Our target today is a glutaredoxin from Gammaproteobacteria, a member of a family of small redox proteins.

Here is its sequence: MNEVVIFTTRWCPFCIRAKALLDRKAVVYQEVAVDGDAAMRQEMAEAAGATSVPQIWIGGQHIGGCDQLYGLERSGGLDPLLAC

We start from this antibody Fv: VH: QVQLQQSDAELVKPGASVKISCKASGYNSNKYFMHWVKQKPEQGLEWIGYIWQKFGATKYNEKFKGKATLTADKSSSTAYMQLNSLTSEDSAVYFCKMFVMQYWGQGTTLTVSS VL: DIVMTQSQKFMSTSLGNRVSVTCKASQNVKYRLAWFQQKPGQSPKTLIYSANKRLSGVPDRFTGSGSGTDFTLTINNVQSEDLAEYFCQQVFDDPETFGGGTKLEIK

Predicted complex (target, then binder):
């Protein structure tokens, strides 16, 4: 079972949508809320190479945001990645 | 298969500092988040904070800001918690735990005695 | 901070019985609740995550239920090895917080 990390803000629709998919998969994930946390948001941006939320890692692999997560689901790539 | 090995029990005097280690083994790649928890029999369990081991970023329970400092050494797969300005209230068992709640270290007993 | 309350501090039961440990959150934590077991002299062991999902290797006699503010850990067919303290934990909002624990004794 791989570690899943998602960076979010409270009112982000894409964050809500990404978490909904993870919840449907019964994934235990670490949510890092960056609301009002400029230092943590900068760490996310450096690690992801992007400033937007959500940003998702699975097993240390940067997946990207909501679109990339759903793309993996549609292609059948998400379940194998979570299981590793 | 994942094992978290914590450093040995500590007996220290008030005002001192201590650094507790937590070494992960059997884990194959990225160690994103190590959480730390304090347990006292009468006060129960308290979440101290976490460190995102890969990048060193931390988040703390406000109660422990200034008391605890979380660090990590990526090359040795070891996370550390330093506790400063120790008092008898810091006497407790401290656990590291990995990835939300799945793997717990064996605990490190800290006794602060004058 | 979200306060987690386990109103039953101590429970006693017999082998084979069904026992329920309750946990109340001071505000809605949705499904982001875990249950863990701590046997005397041991470190905690996680049993349930996301309110109702058993971790691999946890016997199916352990069942989590509830959402929002009211949560229950049910132990069916209680075994002698279930002698332990049981804690709930919310992971919905920082700081993560724990219930006060429920000690289960097997007669």
């Amino acid at each position: 079972m791989n570690e899943v990390v998602i960076f979010t803000t409270r009112w982000c629709p894409f964050c809500i949508r990404a978490k909904a998919l993870l919840d449907r998969k019964a994934v235990v994930y670490q949510e890092v809320a960056v609301d009002g946390d400029a230092a943590m948001r900068q760490e996310m941006a450096e690690a992801a190479g992007a400033t937007s939320v959500p940003q998702i890692w699975i097993g240390g692999q940067h997946i990207g945001g909501c679109d990339q997560l759903y793309g993996l689901e549609r292609s059948g790539g998400l379940d194998p990645l979570l299981a590793c | 298969q994942v094992q978290l090995q914590q450093s040995d029990a500590e007996l220290v005097k008030p005002g001192a500092s201590v650094k507790i280690s937590c070494k992960a083994s059997g884990y194959n790649s990225n160690k994103y988040f190590m959480h730390w928890v304090k347990q006292k029999p009468e006060q129960g369990l308290e979440w101290i904070g976490y460190i995102w081991q890969k990048f060193g970023a931390t988040k703390y329970n406000e109660k422990f800001k200034g008391k605890a400092t979380l660090t990590a050494d990526k090359s040795s797969s070891t996370a550390y918690m330093q506790l400063n300005s120790l008092t008898s209230e810091d006497s407790a068992v401290y656990f590291c735990k990995m990835f939300v709640m799945q793997y717990w270290g064996q605990g490190t007993t800290l006794t602060v005695s004058s | 901070d979200i306060v987690m309350t386990q109103s039953q501090k101590f429970m006693s039961t017999s082998l084979g019985n069904r026992v329920s440990v309750t946990c109340k959150a001071s505000q809605n934590v949705k499904y982001r609740l875990a249950w863990f077991q701590q046997k005397p002299g041991q470190s905690p062991k996680t049993l349930i995550y996301s309110a109702n999902k058993r971790l691999s290797g946890v016997p199916d006699r352990f069942t989590g239920s509830g959402s929002g503010t009211d949560f229950t850990l049910t132990i069916n067919n209680v075994q002698s090895e279930d002698l332990a303290e049981y804690f709930c934990q919310q992971v919905f909002d920082d700081p993560e917080t724990f219930g006060g624990g429920t000690k289960l004794e097997i007669k």

The site spans strands carrying target Val5, Gln30 and Trp57, loops carrying Glu3, Val28 and Tyr29, and a helix carrying Glu43 and Ala47. HC and LC mark the binder's heavy and light chains, each numbered sequentially; residues without either label are the target's. Every structure and binding outcome here is a computational estimate, and none has been measured.

## Design 1: HC 58 and 100

The predicted affinity conferred by HC Thr58Lys and HC Val100Asn exceeds that of the starting design. Position 58, in CDR-H2, only grazes Met40 before and after. In CDR-H3, the asparagine rests against Val28, which the valine hardly reached, while HC Lys31 and HC Tyr32 gain contact with Gly60 and Gly59, respectively. A closer fit may explain the gain, though neither substitution is tested alone. Both enter our working design.

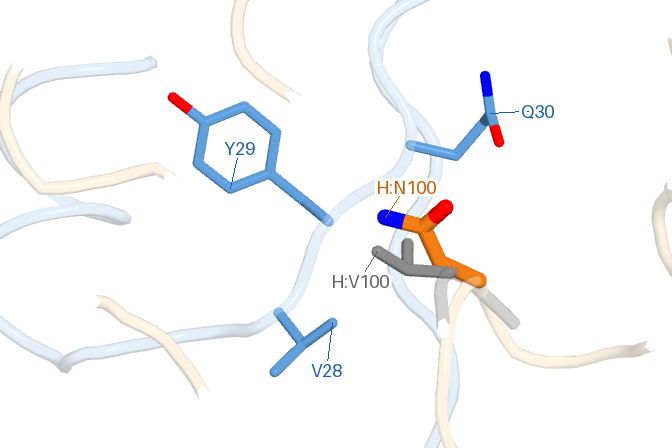
HC Val100Asn near Val28, Tyr29 and Gln30, with the old side chain gray, the new one orange and target residues blue. Only one of the repeated predictions is pictured each time, with dashes for its possible hydrogen bonds; some don't hold up in repeat predictions, and the text doesn't count them.

## Design 2: LC 32 and 91

LC Arg32Lys with LC Val91Tyr: a better binder, by prediction. In CDR-L1, the arginine lay against Tyr29 and hydrogen-bonded to its backbone. The lysine also touches and hydrogen-bonds to Tyr29, and adds a salt bridge to Asp23. In CDR-L3, tyrosine reaches Val28 where valine had no lasting contact. Meanwhile, HC Asn100 and HC Gln102 gain hydrogen bonds to the Met1 backbone. Charge pairing and nonpolar contact could both contribute, and we keep both substitutions.

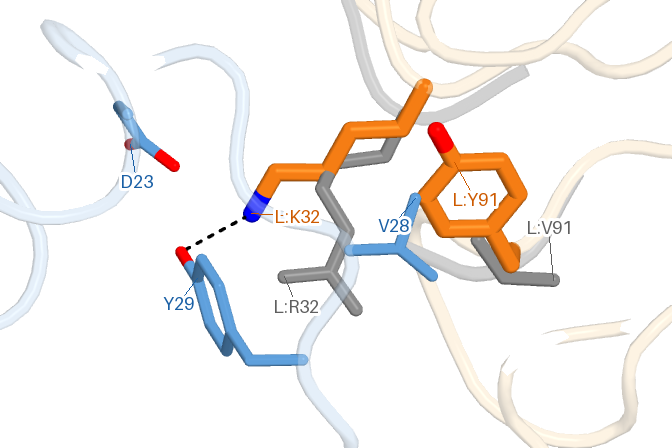
LC Arg32Lys and LC Val91Tyr with Asp23, Val28 and Tyr29.

## Design 3: HC 32 and 99

With HC Tyr32Phe and HC Phe99Asp, modelled binding moves sharply downward. In CDR-H1, position 32 trades its packing against Glu3 for a backbone hydrogen bond. At 99, phenylalanine covered Val28, Tyr29 and Gln30; aspartate gives that up and puts a negative charge beside Glu3. Repulsion and lost packing are the likely costs, although the pair is not separated. We keep neither.

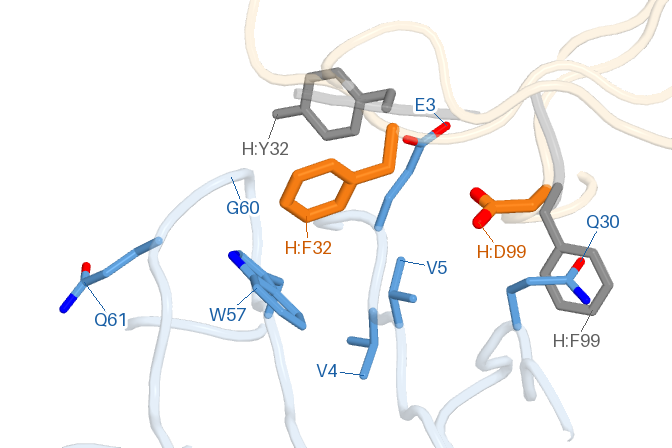
HC Phe99Asp and HC Tyr32Phe amid target residues including Glu3, Val5 and Gln30.

## Design 4: HC 52

HC Trp52Tyr is a predicted regression from the working design. This CDR-H2 tryptophan spans Phe7, Glu43, Met44 and Ala47, whereas tyrosine retains only Phe7. The binder shifts, and despite some new contacts elsewhere, HC Phe99 loses Val28, Tyr29 and Gln30. The larger ring system seems to help seat the whole antibody, so tryptophan stays.

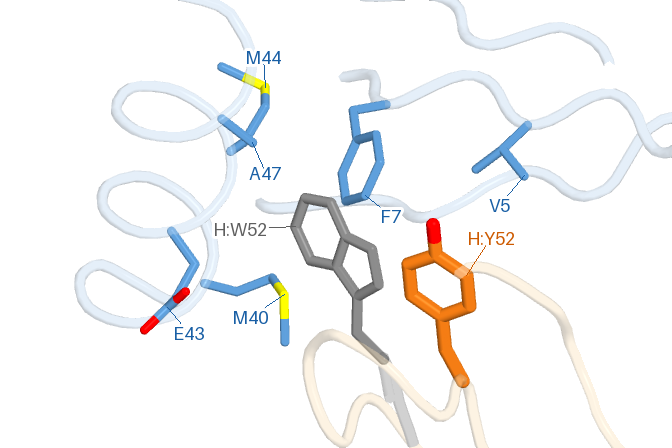
HC Trp52Tyr near Phe7, Glu43, Met44 and Ala47.

## Design 5: HC 55

The affinity expected from HC Phe55Asn exceeds that of the working design. The phenylalanine, in CDR-H2, leaned on Glu43 and Ala47. Asparagine stays against Glu43 and hydrogen-bonds to it, while HC Lys54 picks up Ala47. In this pose, an amide probably suits the charged helix surface better than an aromatic ring does. We carry it forward.

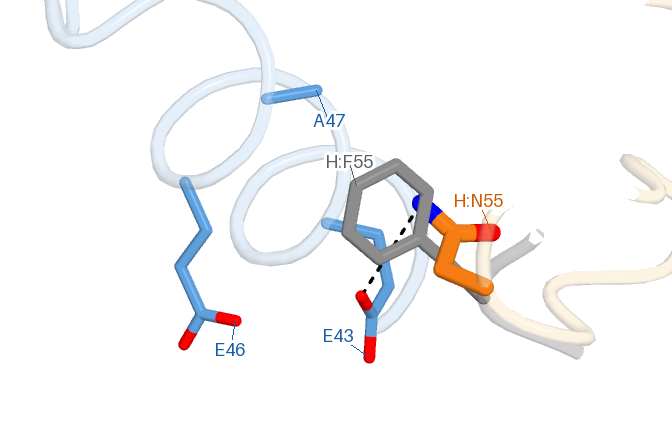
HC Phe55Asn beside Glu43, Glu46 and Ala47.

## Design 6: HC 100 and LC 31

HC Asn100Leu with LC Tyr31Gly: a far worse binder in the calculation. The asparagine hydrogen-bonded to the Met1 backbone and to Glu3, and the CDR-L1 tyrosine to Asp23. Neither replacement has a side chain that can hydrogen-bond. No reliable bound arrangement emerges, so we cannot say which loss matters more. Both are dropped.

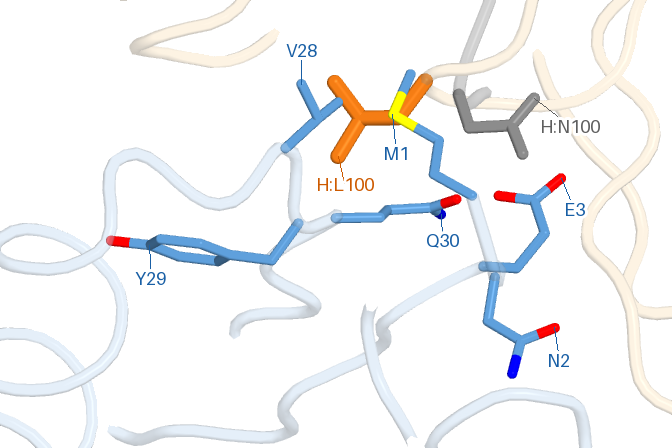
HC Asn100Leu laid onto the earlier pose, near Met1, Glu3 and Val28.

## Design 7: LC 96

For LC Glu96Leu, predicted binding moves in no clear direction. Neither residue at this CDR-L3 position holds a contact with the target, which may be why removing the charge matters so little. HC Met101 gains contact with Val28, without evident benefit. The working design keeps its glutamate.

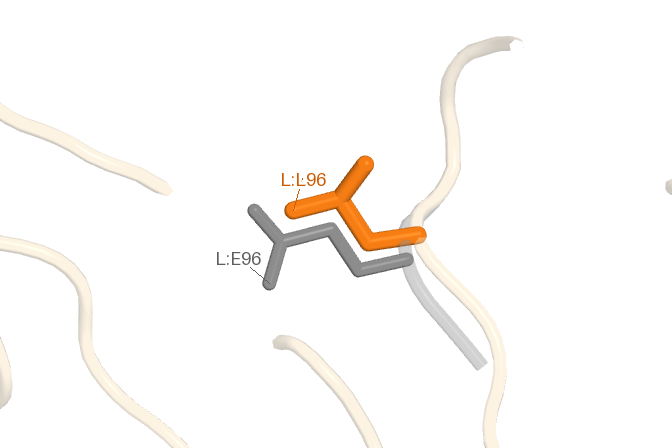
HC and target aside, a close-up of LC Glu96Leu, with no target residue near enough to draw.

## Design 8: HC 33, 55 and 99

HC Phe33Val, HC Asn55Met and HC Phe99Leu together are a computed improvement on the working design. In CDR-H1, valine gives up the phenylalanine's contacts with Val5 and Val32, keeps Gln30, and gains a backbone hydrogen bond to Glu3. Leucine at 99 retains Val28, Tyr29 and Gln30, and also packs against Glu3 and bonds to it through the backbone. Methionine exchanges the Glu43 hydrogen bond for Phe7, Ala47 and Trp57.

The binder resettles, with HC Trp52 reaching Val5 and leaving Ala47. Perhaps smaller side chains let the backbone approach Glu3 while flexible methionine finds a nonpolar patch. The credit belongs to the set, and all three go forward.

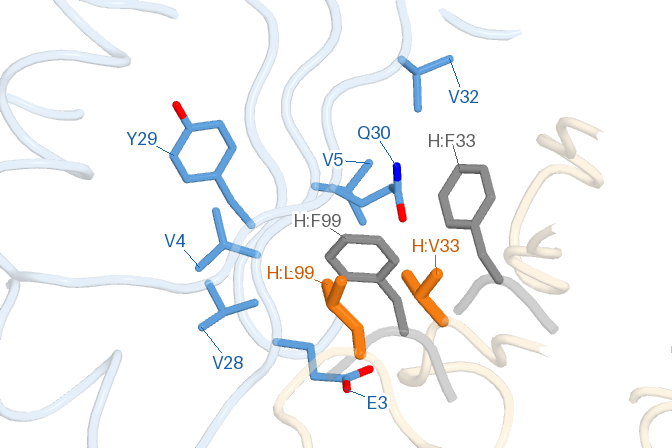
HC Phe99Leu and HC Phe33Val with Glu3, Val5, Val28, Tyr29 and Gln30.

## Design 9: HC 54

The modelled affinity with HC Lys54Leu roughly equals that of the working design. The CDR-H2 lysine lies along Trp57 and Gly60; leucine only brushes them, while HC Met55 gains Glu43. Neither the lysine's charge nor its packing appears essential, but we leave it in place.

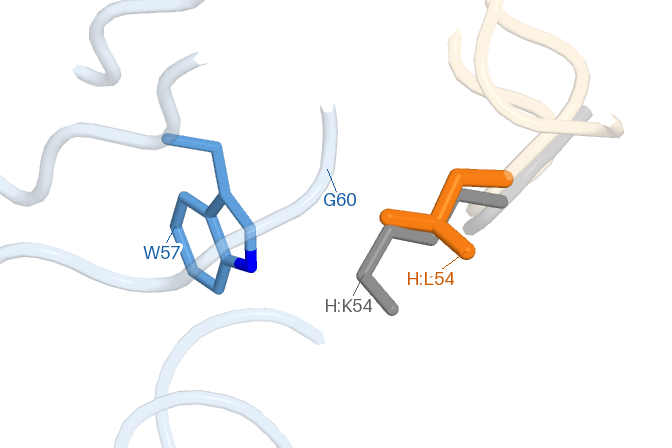
HC Lys54Leu beside Trp57 and Gly60.

## Design 10: HC 32 and 33

HC Tyr32Lys with HC Val33Asp: a much worse predicted binder. The tyrosine had little contact with Glu3, but the valine bonded to it through the backbone and touched Gln30. The variant has no dependable pose. An aspartate so near Glu3 is a plausible culprit, though the lysine may share the blame. Neither is kept.

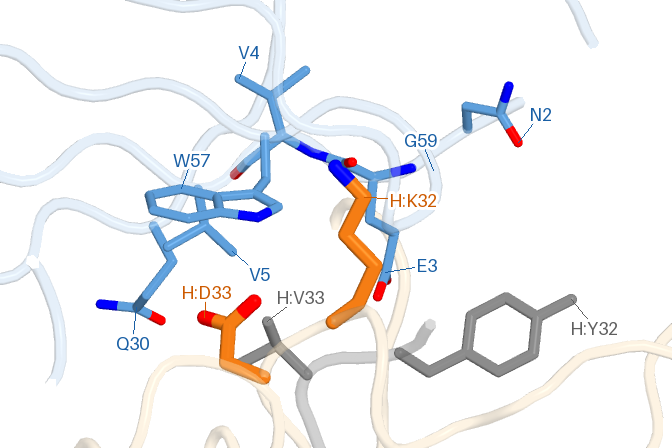
HC Val33Asp and HC Tyr32Lys laid onto the earlier pose, near Glu3, Val5 and Gln30.

## Design 11: HC 31, 50 and 56

With HC Lys31Asn, HC Tyr50Asp and HC Gly56Tyr, expected binding goes down. Position 31, in CDR-H1, keeps Gly59 and Gly60. In CDR-H2, aspartate hydrogen-bonds to Gln30 where tyrosine packed against it, and the new tyrosine at 56 finds no stable partner where glycine skimmed Met40. HC His35 loses its own bond to Gln30, and HC Met98 leaves Glu3. The new bond may simply replace an old one while packing is lost. We discard all three.

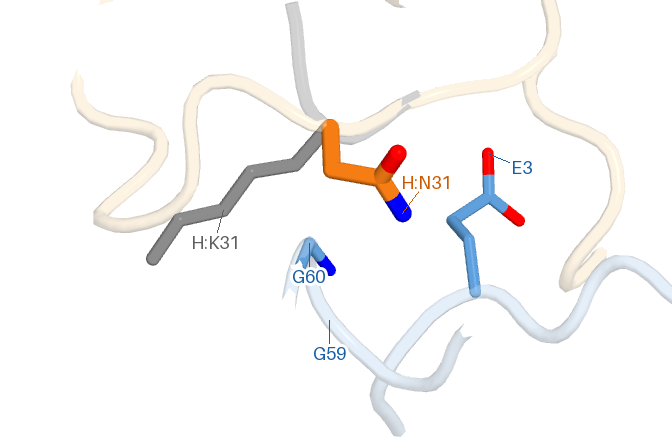
HC Lys31Asn with Glu3, Gly59 and Gly60.

## Design 12: HC 33 and 52

HC Val33His with HC Trp52Leu is, by prediction, a step back from the working design. Histidine keeps the backbone bond to Glu3 and packs against Glu3 and Val5 instead of Gln30. Leucine holds Val5 and Phe7 but misses Trp57. HC Lys54 also loses Trp57, and HC Ala57 loses Val32. This fits a need for tryptophan's breadth at 52, although the histidine may contribute. The working design stands.

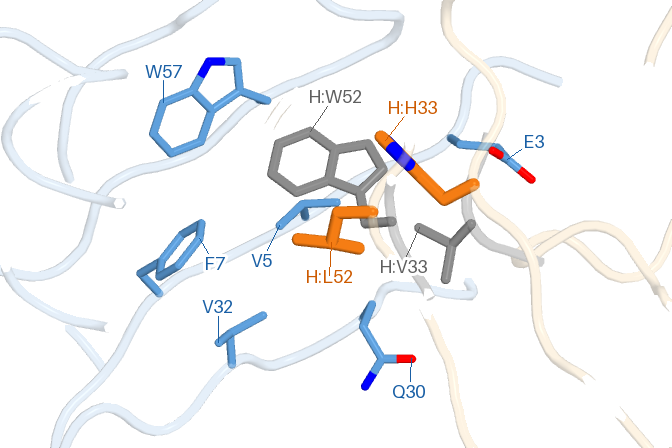
HC Trp52Leu and HC Val33His near Glu3, Val5, Phe7, Gln30 and Trp57.

## Design 13: HC 57

The computed affinity conferred by HC Ala57Val about matches that of the working design. This CDR-H2 position keeps Val32 and Met40 and now reaches Phe7 too. There seems to be room for valine, but the contacts do not explain why it brings no gain. Alanine remains.

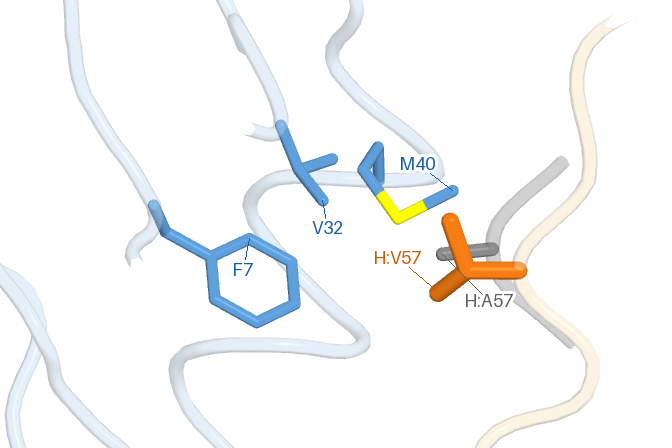
HC Ala57Val with Phe7, Val32 and Met40.

## Design 14: HC 50, 52 and 100

HC Tyr50Arg, HC Trp52Arg and HC Asn100Leu: a far poorer binder, as modelled. These remove the ring against Gln30, the ring over Val5, Phe7 and Trp57, and the amide beside Met1. No trustworthy pose is found. Arginine probably suits the nonpolar patch badly, and leucine at 100 again accompanies a lost pose, but no cause is isolated. We keep none.

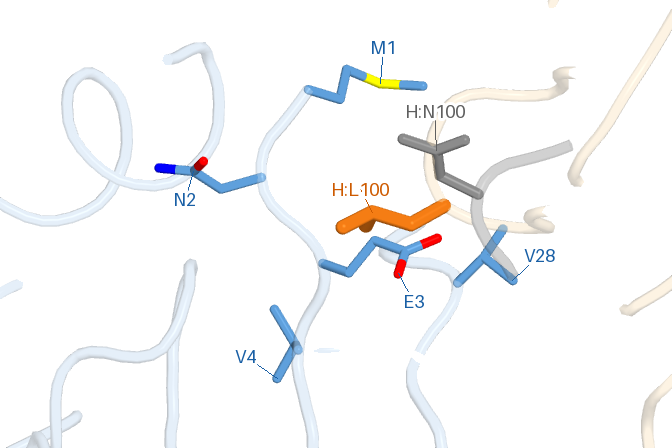
HC Asn100Leu laid onto the earlier pose, with Met1, Asn2, Glu3, Val4 and Val28.

## Design 15: HC 32 and LC 92

Under HC Tyr32Val and LC Phe92Tyr, predicted binding holds about level. HC position 32 just skirts Glu3 with either residue, and LC position 92, in CDR-L3, makes no consistent contact. Both appear peripheral in this pose, which suggests that losing HC Tyr32 was not itself the trouble in design 10. Neither substitution is adopted.

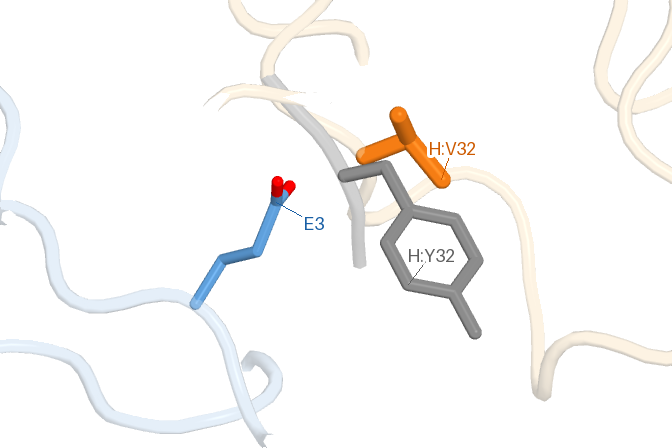
HC Tyr32Val near Glu3.

## Design 16: HC 55 and LC 53

HC Met55Phe with LC Lys53Glu is a large predicted regression from the working design. Phenylalanine keeps Ala47 and Trp57 but loses Phe7, and HC Ala57 loses Val32. In CDR-L2, glutamate touches Ala26 as lysine did, and LC Ser50 gains a hydrogen bond to the Ala26 backbone. A rigid ring may fit poorly, and the charge reversal may be unwelcome on this acidic target, but these modest contact changes do not account for so large a fall. Both are dropped.

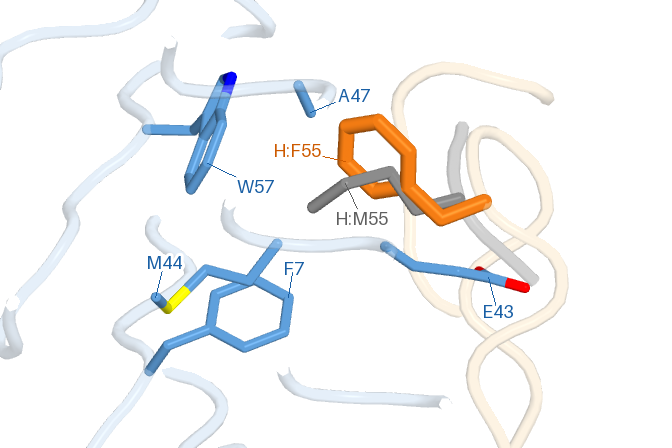
HC Met55Phe with Phe7, Glu43, Met44, Ala47 and Trp57.

## What this target wants

The best overall is design 8, predicted to bind far better than the start, with a confidently modelled interface. Relative to the start, it carries HC Phe33Val, Phe55Met, Thr58Lys, Phe99Leu and Val100Asn, plus LC Arg32Lys and Val91Tyr.

Here is its sequence: VH: QVQLQQSDAELVKPGASVKISCKASGYNSNKYVMHWVKQKPEQGLEWIGYIWQKMGAKKYNEKFKGKATLTADKSSSTAYMQLNSLTSEDSAVYFCKMLNMQYWGQGTTLTVSS VL: DIVMTQSQKFMSTSLGNRVSVTCKASQNVKYKLAWFQQKPGQSPKTLIYSANKRLSGVPDRFTGSGSGTDFTLTINNVQSEDLAEYFCQQYFDDPETFGGGTKLEIK

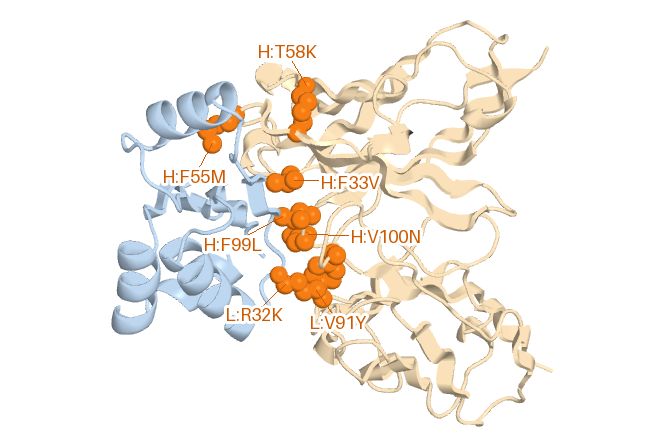
The whole final complex, with the target pale blue, the binder pale orange and side chains that differ from the start as orange spheres.

So what do the predictions favor? Over the nonpolar patch of Val5, Phe7 and Trp57, they favor a broad tryptophan at HC 52, with flexible methionine beside it at HC 55. Around Glu3, they favor the aliphatic HC Val33 and HC Leu99, which hydrogen-bond through the backbone, and a polar HC Asn100 reaching Met1. Gln30 is met by the ring of HC Tyr50 and a hydrogen bond from HC His35. On the light chain, they favor LC Lys32 paired with Asp23 and an aromatic LC Tyr91 against Val28.

They argue against acidic residues near Glu3, smaller or charged replacements for HC Trp52, leucine at HC 100 and phenylalanine at HC 55. Most of those warnings rest on combined substitutions; only tyrosine at HC 52 and the move from phenylalanine to asparagine at HC 55 are tested alone. Finally, conservative or peripheral changes, such as valine at HC 57 or leucine at LC 96, offer little predicted gain.